# Designing a minibinder against a DUF4168 domain-containing protein

The target, a DUF4168 domain-containing protein from Flavobacteriaceae: MKNTFILLCLVFSFSLNAQDLKSLTKSASETTEEVGKTSFIEKFAGDQVKQLARKLSLSDKQQAMVSDLVVSQLKTEKFQNLISSFSPSQLMGSKAQTKIANSLMKSEGFNSGLDKVLSDEQKKMLH

The starting binder, 63 residues long: SKAMRSLRAFLRTLRIIKRNPGDPRLIKRAMRRARRIMRKNDVPEKMVENIMLYFYFLSQSLQ

Co-folded model of the target and the binder:
């Protein structure tokens, strides 16, 4: 709901006809991009958690911890740059999502975080 | 006004997504219409693209 109100205000604000409009339009475009990426990150993180939960039989608590881990990793500069290298239409597609997922599964930060969440048996199942 | 037409298109699309989460054809048609209206009313293209990204993943989260 918060992001909906933000986008509503931004769409309305672009209509102003002044020098202030140019600055406001730039700020609106940047904020709209942030909202779009956040929507992607939330859905993508949920999908990754579902896949891992099925493979590793994650508890509800582990699913929440893995979800927070995925989101935190995607907000790093490395992953923000990777996400931003794709257009919005590309982010809706499986190729971009697969590339981001593969990069996440190979990243040291994500794997280190997973080691703190998973049981020894679950770690063996991952490999 | 351009702003009001774009705002109505945004709100109409949002309403369709929330009321019809299991109807991807209807949602896609609504999104295409909103994109067309916003472009016609001079919403910057990057902004339109990110609004479509928002609508798309919102619709996926509600299914």
């Amino acid at each position: 709901m918060k992001n909906t109100f933000i986008l509503l205000c931004l769409v309305f604000s672009f209509s102003l006809n002044a020098q202030d409009l140019k600055s406001l339009t730039k700020s609106a475009s940047e904020t709209t991009e942030e909202v779009g990426k956040t929507s992607f990150i939330e859905k993508f993180a949920g999908d990754q958690v579902k896949q891992l939960a099925r493979k590793l039989s994650l508890s509800d608590k582990q699913q929440a911890m893995v979800s927070d881990l995925v989101v935190s990793q995607l907000k790093t500069e490395k992953f923000q740059n990777l996400i931003s290298s794709f257009s919005p239409s590309q982010l809706m597609g499986s190729k971009a999502q697969t590339k981001i997922a593969n990069s996440l599964m190979k990243s040291e930060g994500f794997n280190s975080g997973l080691d703190k969440v998973l049981s020894d048996e679950q770690k063996k199942m991952l490999h | 006004s351009k702003a009001m037409r774009s705002l109505r298109a945004f709100l109409r699309t949002l309403r369709i997504i929330k009321r019809n989460p299991g109807d991807p054809r209807l949602i896609k048609r609504a999104m295409r219409r909103a994109r067309r209206i916003m472009r016609k009313n001079d919403v910057p293209e990057k902004m339109v693209e990110n609004i479509m990204l928002y609508f798309y993943f919102l619709s996926q989260s509600l299914q």

The site is largely helical. At the start, binder helix 3 lies along the target from A28 to K43 and reaches a nonpolar patch formed by target P88, L91 and M92. Binder helix 1 and a loop meet the target's hydrophobic N-terminal stretch at L7, F12 and F14. All structures and binding effects here are computed, not measured, and may be mistaken.

Substitutions always refer to the binder. Each mutant is built from and compared with the best design so far, called the reference.

1. Q: Is the L14Y mutant predicted to outperform the reference at binding? A: No, they perform alike. In binder helix 1, L14 has no steady partner, whereas the larger tyrosine reaches target T4. Binder L7, P44 and Y54 also gain contacts with target F12, F14 and T4, respectively, while binder F57 loses target M92. The added contacts bring no net benefit, and the starting design remains the reference.

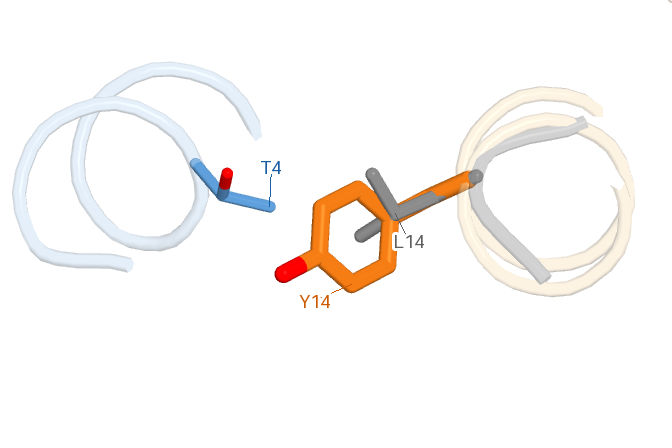
L14Y beside target T4, with the old side chain in gray, the new one in orange and the target in blue. The close-ups each come from a single predicted structure, whose polar contacts are dashed; the text counts only contacts that most of the models share.

2. Q: Might L11K/M52R/Y56L be expected to bind more poorly? A: Yes, poorer binding is expected. In the reference, binder L11 in helix 1 has no steady contact, while in helix 3 M52 grazes target M92 and Y56 rests against it. The mutant cannot be placed reliably on the target. Adding charge and removing a ring beside a nonpolar methionine may both contribute.

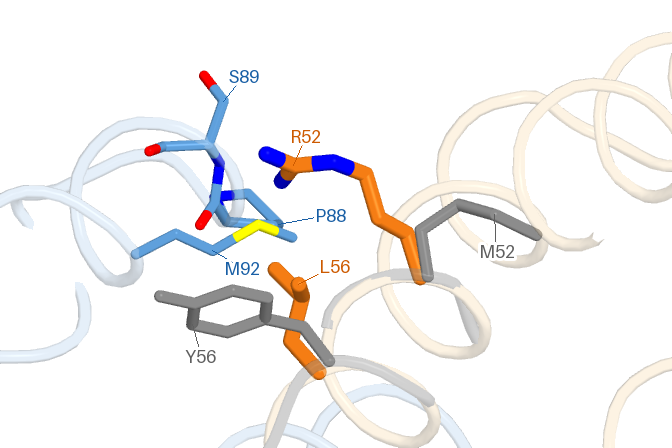
Y56L and M52R, laid onto the reference pose, near target P88, S89 and M92.

3. Q: Tighter or looser binding after E49V/F57W? A: Looser, by prediction. In helix 3, binder E49 touches target P88, and binder F57 nestles among target S39, F40, K43, L91 and M92. No dependable complex emerges for the mutant. Tryptophan may be too bulky for the phenylalanine's niche, though its effect cannot be separated from that of E49V.

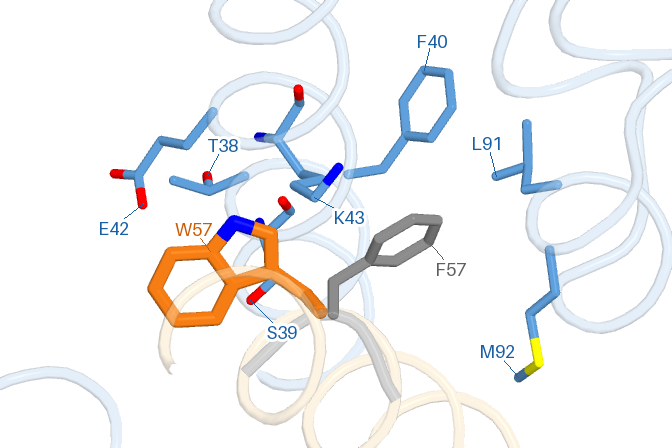
F57W, laid onto the reference pose, among target S39, F40, K43, L91 and M92.

4. Q: Is A3R/N50T/L53I tolerated without loss of affinity? A: No, predicted affinity is lost. Binder A3 originally meets target F12, binder N50 meets target T32 and E33, and binder L53 sits between target G36 and the nonpolar patch. The mutant's placement is uncertain. Threonine and isoleucine both branch close to the backbone, which could strain helix 3 or spoil its fit.

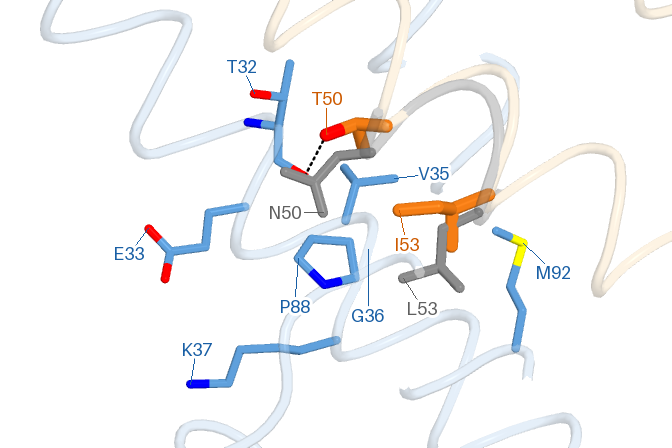
L53I and N50T with target T32, E33, G36, P88 and M92.

5. Q: Where does A3L/Y54N/Q60E stand relative to the reference? A: Behind it in predicted binding. Binder A3, Y54 and Q60 lie against target F12, V35 and K43, respectively, and the mutant yields no trustworthy contacts to compare. A small polar asparagine probably covers the valine less well than a ring does. Any attraction between the new glutamate and target K43 fails to rescue the combination.

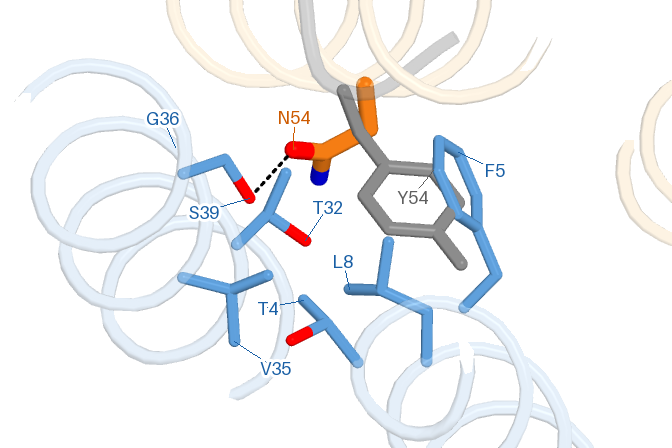
Y54N with target T4, L8, T32 and V35.

6. Q: Does F10V/L14M leave affinity intact? A: No, computed affinity drops. Both positions are in binder helix 1, where F10 leans on target L7 and L14 has no lasting partner. The model finds no convincing arrangement for the mutant. Valine may be too short to reach the hydrophobic surface that phenylalanine covers, although L14M could share the blame.

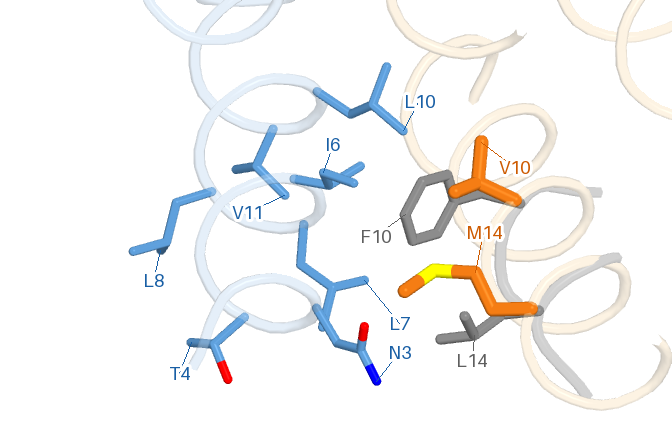
F10V and L14M near target T4, L7, L8 and V11.

7. Q: Does L14F/V43Q/Y54I outperform the reference at binding? A: No, it is predicted to underperform. Binder L14 has no steady contact to lose, but V43 in the binder's loop touches target F14, and binder Y54 covers target V35. With the mutant's position unresolved, one can only infer that a polar loop residue or the missing tyrosine ring weakens nonpolar packing.

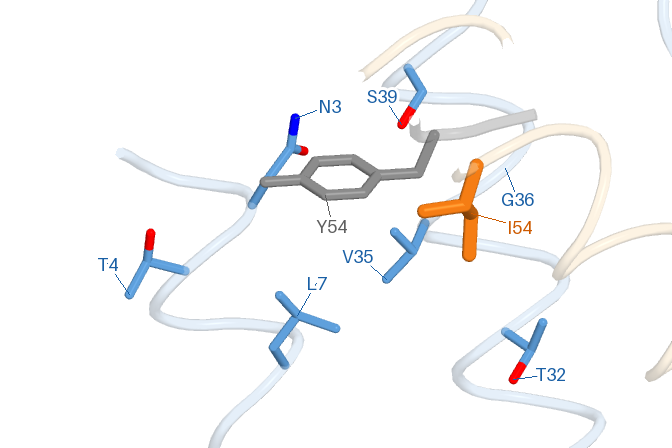
Y54I with target T32, V35, G36 and S39.

8. Q: Might L14N/M52K/Y54R be expected to bind more poorly? A: Yes, weaker binding is expected. Binder L14, which has no steady partner, becomes polar, and positive charges replace the side chains next to target M92 and V35. No reliable binding mode is found. Those nonpolar neighbors would offer a charge little compensation for leaving water, which is one plausible cause.

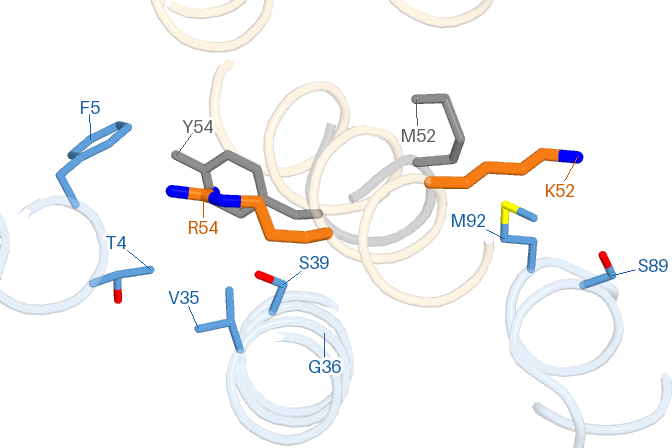
Y54R and M52K near target V35, S39, S89 and M92.

9. Q: Tighter or looser binding after F10Y/Y54W/Q60F? A: Looser, according to the prediction. The original side chains contact target L7, V35 and K43, respectively, and each replacement is larger. The mutant settles into no clear position, so crowding is only a guess. Keeping rings at binder positions 10 and 54 is not enough in this combination.

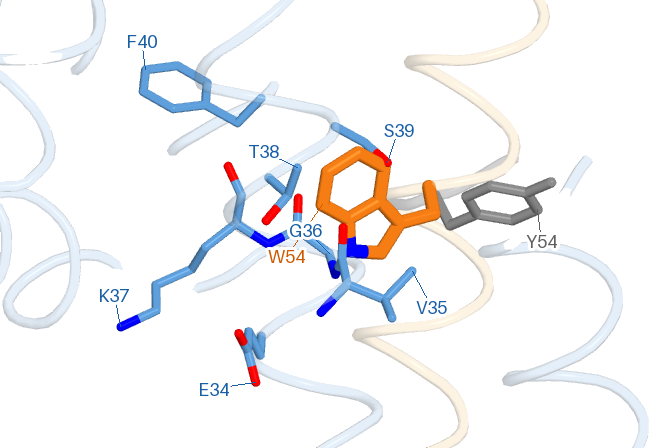
Y54W, laid onto the reference pose, beside target V35, G36 and S39.

10. Q: Is L53F tolerated without loss of affinity? A: No, modelled affinity falls. Binder L53 fits against target G36, P88, L91 and M92, and phenylalanine alone is enough to make the complex uncertain. Glycine has no side chain and lets a neighboring helix approach closely, so this space may accept an aliphatic chain more readily than a broad, rigid ring.

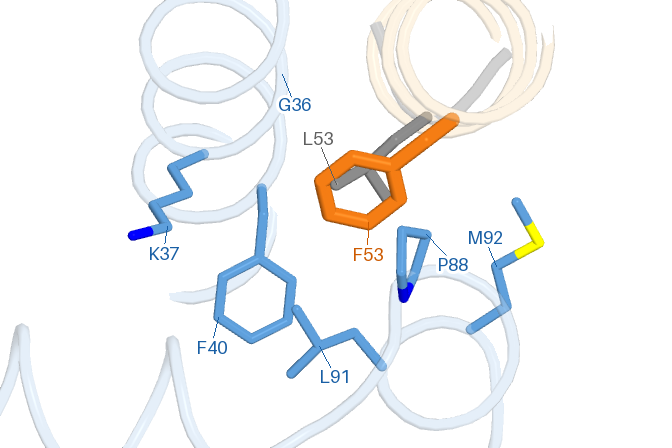
L53F among target G36, F40, P88, L91 and M92.

11. Q: Where does N50D/L53M stand relative to the reference? A: Far ahead in predicted binding. Binder D50 touches target T32 and E33 just as asparagine does, and binder M53 keeps target G36, P88 and L91 but not M92. These contacts do not explain the large gain. Flexible, unbranched methionine may fit more comfortably over the glycine, but neither substitution is tested alone. Both are carried forward in the new reference.

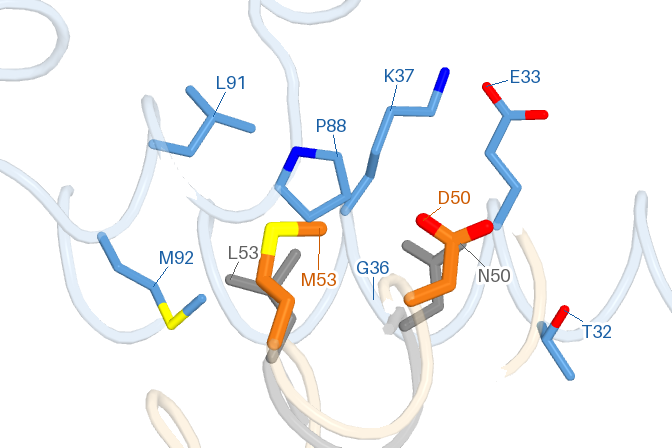
L53M and N50D with target T32, E33, G36, P88 and L91.

12. Q: Does L11R/E49Q/F57V leave affinity intact? A: No, predicted affinity drops sharply. In the reference, binder L11 has no steady partner, E49 meets target P88, and F57 spans the space from target F40 and K43 to L91 and M92. The mutant has no credible docked structure. Valine would probably leave much of that space empty, though the other substitutions may also matter.

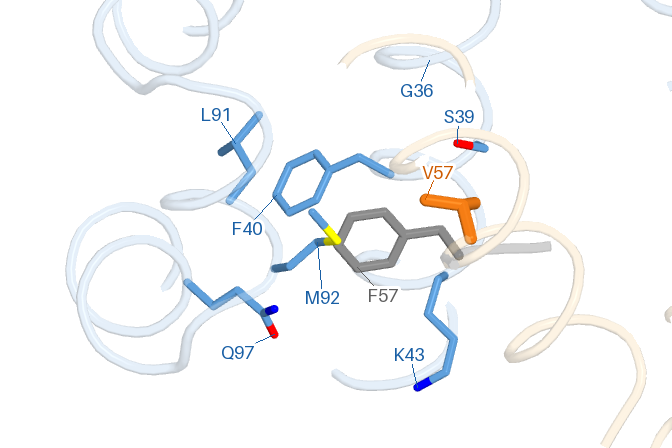
F57V, laid onto the reference pose, among target S39, F40, K43, L91 and M92.

13. Q: Does S1D/M47F outperform the reference at binding? A: No, it is predicted to underperform by a wide margin. Binder S1 makes no lasting contact, whereas M47 in helix 3 lies along target A28, S29 and T32. The mutant's contacts cannot be established. A stiff ring might fit poorly against these small residues, but an effect of S1D is not excluded.

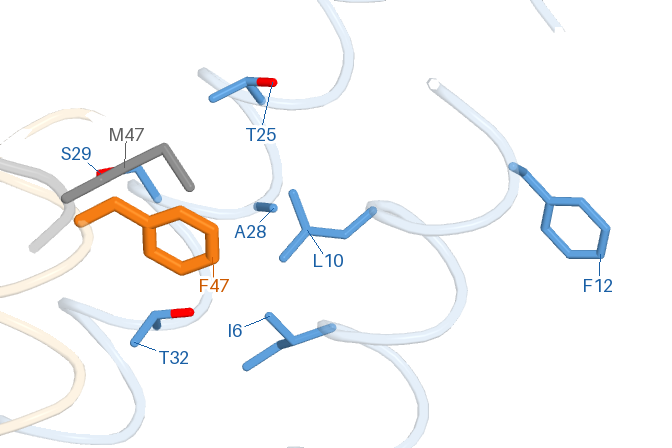
M47F near target A28, S29 and T32.

14. Q: Might I51F be expected to bind more poorly? A: No, binding is expected to be similar. Isoleucine and phenylalanine both rest on target T32 from this position in helix 3. There seems to be room for a ring, but it finds no new partner, and the reference keeps I51.

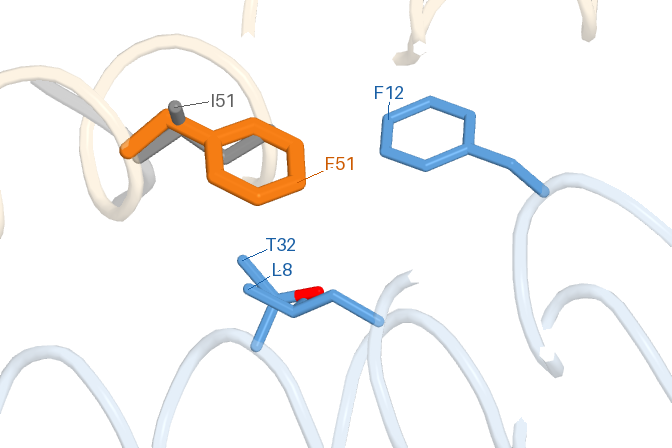
I51F with target L8, F12 and T32.

15. Q: Tighter or looser binding after L14Y, now on top of N50D/L53M? A: Tighter, by prediction. Neither leucine nor tyrosine holds a steady target contact here, so the contacts leave the gain unexplained. The same substitution makes no clear difference in the starting design, which suggests that its value depends on the rest of the binder. L14Y joins the reference.

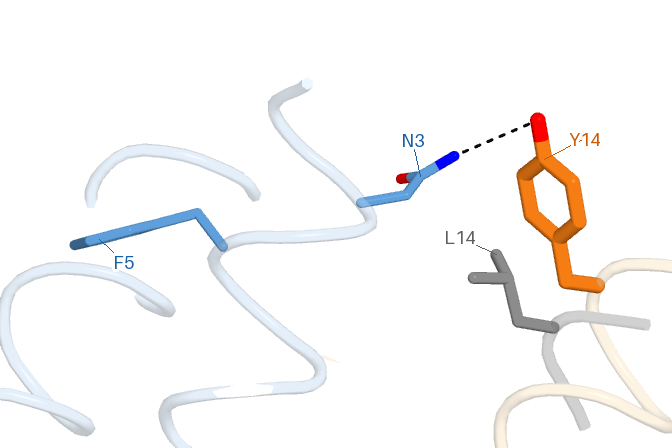
L14Y near target N3 and F5.

16. Q: Is A3M/M53Q/Y54H tolerated without loss of affinity? A: No, much of the predicted affinity is lost. Beforehand, binder A3 brushes target S15, binder M53 lies against target G36, P88 and L91, and binder Y54 covers target V35. Afterward, no well-defined complex is found. Glutamine is about as long as methionine and histidine still has a ring, so their greater polarity is a reasonable suspect, though A3M may contribute.

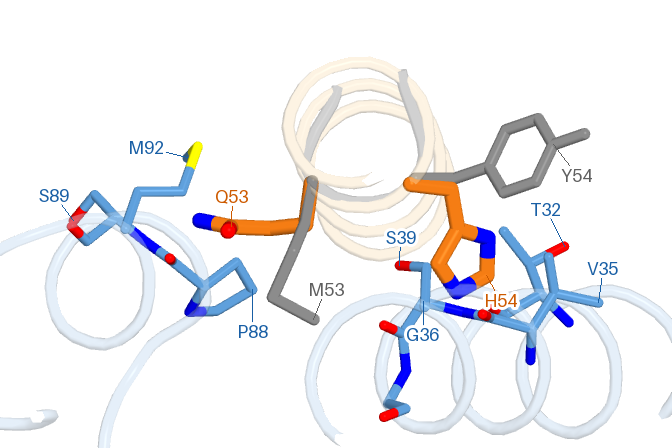
Y54H and M53Q, laid onto the reference pose, with target V35, G36, P88 and M92.

17. Q: Where does S6A/L7F/E49M stand relative to the reference? A: Ahead of it in computed binding. In helix 1, binder S6 and L7 lack steady contacts, whereas A6 skims target F12 and L21, and F7 presses against target C9 and F12. Binder M49 keeps glutamate's contact with target P88. In the binder's loop, D42 gains target K22, and V43 and P44 gain target L21, while binder M47 in helix 3 loses target A28. Better nonpolar coverage may account for the improvement, but the credit belongs to the set, and all three substitutions are kept.

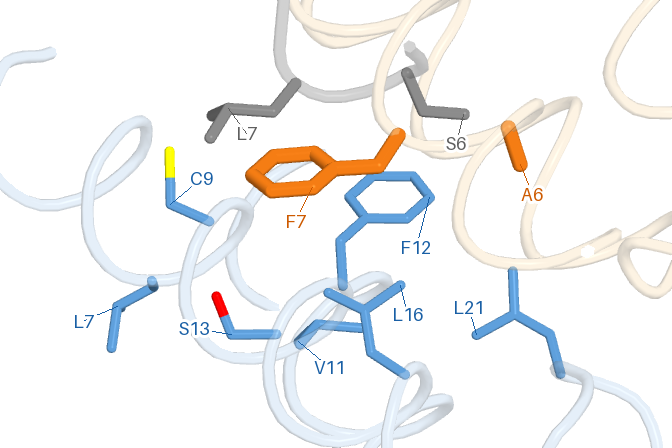
L7F and S6A with target C9, F12, L16 and L21.

18. Q: Does A3I/F7I leave affinity intact? A: No, modelled affinity drops steeply. Binder A3 sits against target S15, L16 and Q19, while I3 meets target V11 and F14 instead. Binder position 7 trades target C9 and F12 for V11. Binder M4, F10 and D42 lose target L16, F12 and K22, respectively, although binder M47 regains target A28. Added bulk at position 3 and the lost ring at position 7 appear, together, to shift how helix 1 meets the target. The reference is unchanged.

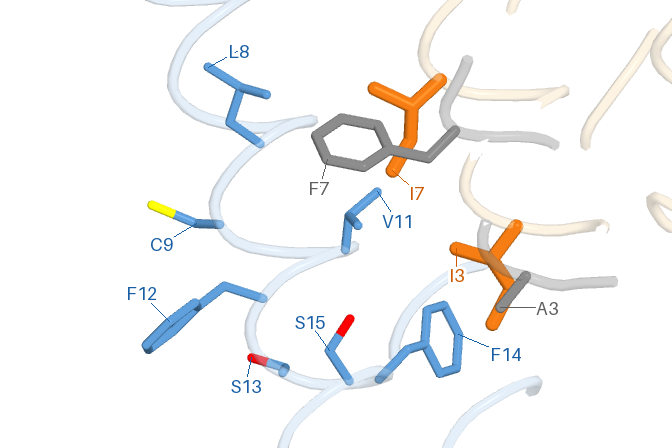
A3I and F7I with target C9, V11, F12, F14 and S15.

The best design overall is mutant 17, which carries S6A/L7F/L14Y/E49M/N50D/L53M and is predicted to bind far better than the start, with a confidently modelled interface.

Its sequence: SKAMRAFRAFLRTYRIIKRNPGDPRLIKRAMRRARRIMRKNDVPEKMVMDIMMYFYFLSQSLQ

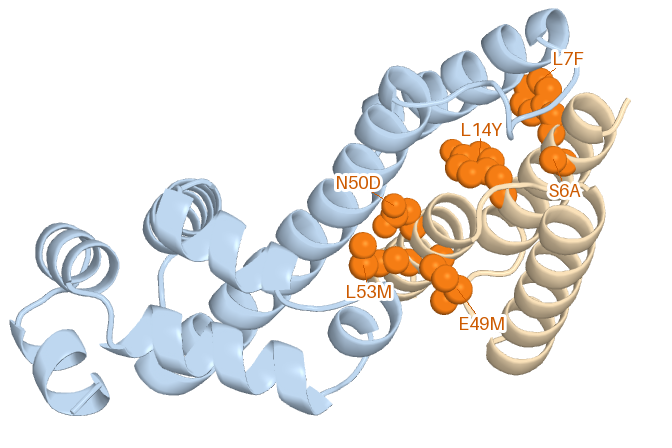
The whole final complex, with the target in pale blue, the binder in pale orange and the side chains that differ from the start as orange spheres.

The predictions favor a mostly nonpolar binding face built from two helices. On binder helix 3, they favor flexible M53 over target G36 and the P88/L91/M92 patch, paired with D50 beside target T32 and E33. Binder F57 fills the neighboring niche at target F40, Y54 covers target T4, L8 and V35, and M47 and M49 rest on target T32 and P88, respectively. Binder position 51 accepts isoleucine or phenylalanine.

On binder helix 1, the favored pattern is alanine at positions 3 and 6 with aromatic rings at 7, 10 and 14. In the final complex these rings cover target F5, L8, C9 and F12, with binder Y14 now reaching target F5, while the binder's loop rests on target L21 and K22.

The clearest thing to avoid is phenylalanine at binder position 53. The predictions also disfavor enlarging binder A3, putting charge at positions 11 or 52, making position 53 polar, or replacing F7, F10, M47, Y54 or F57, although these cautions all rest on mutants with several substitutions at once.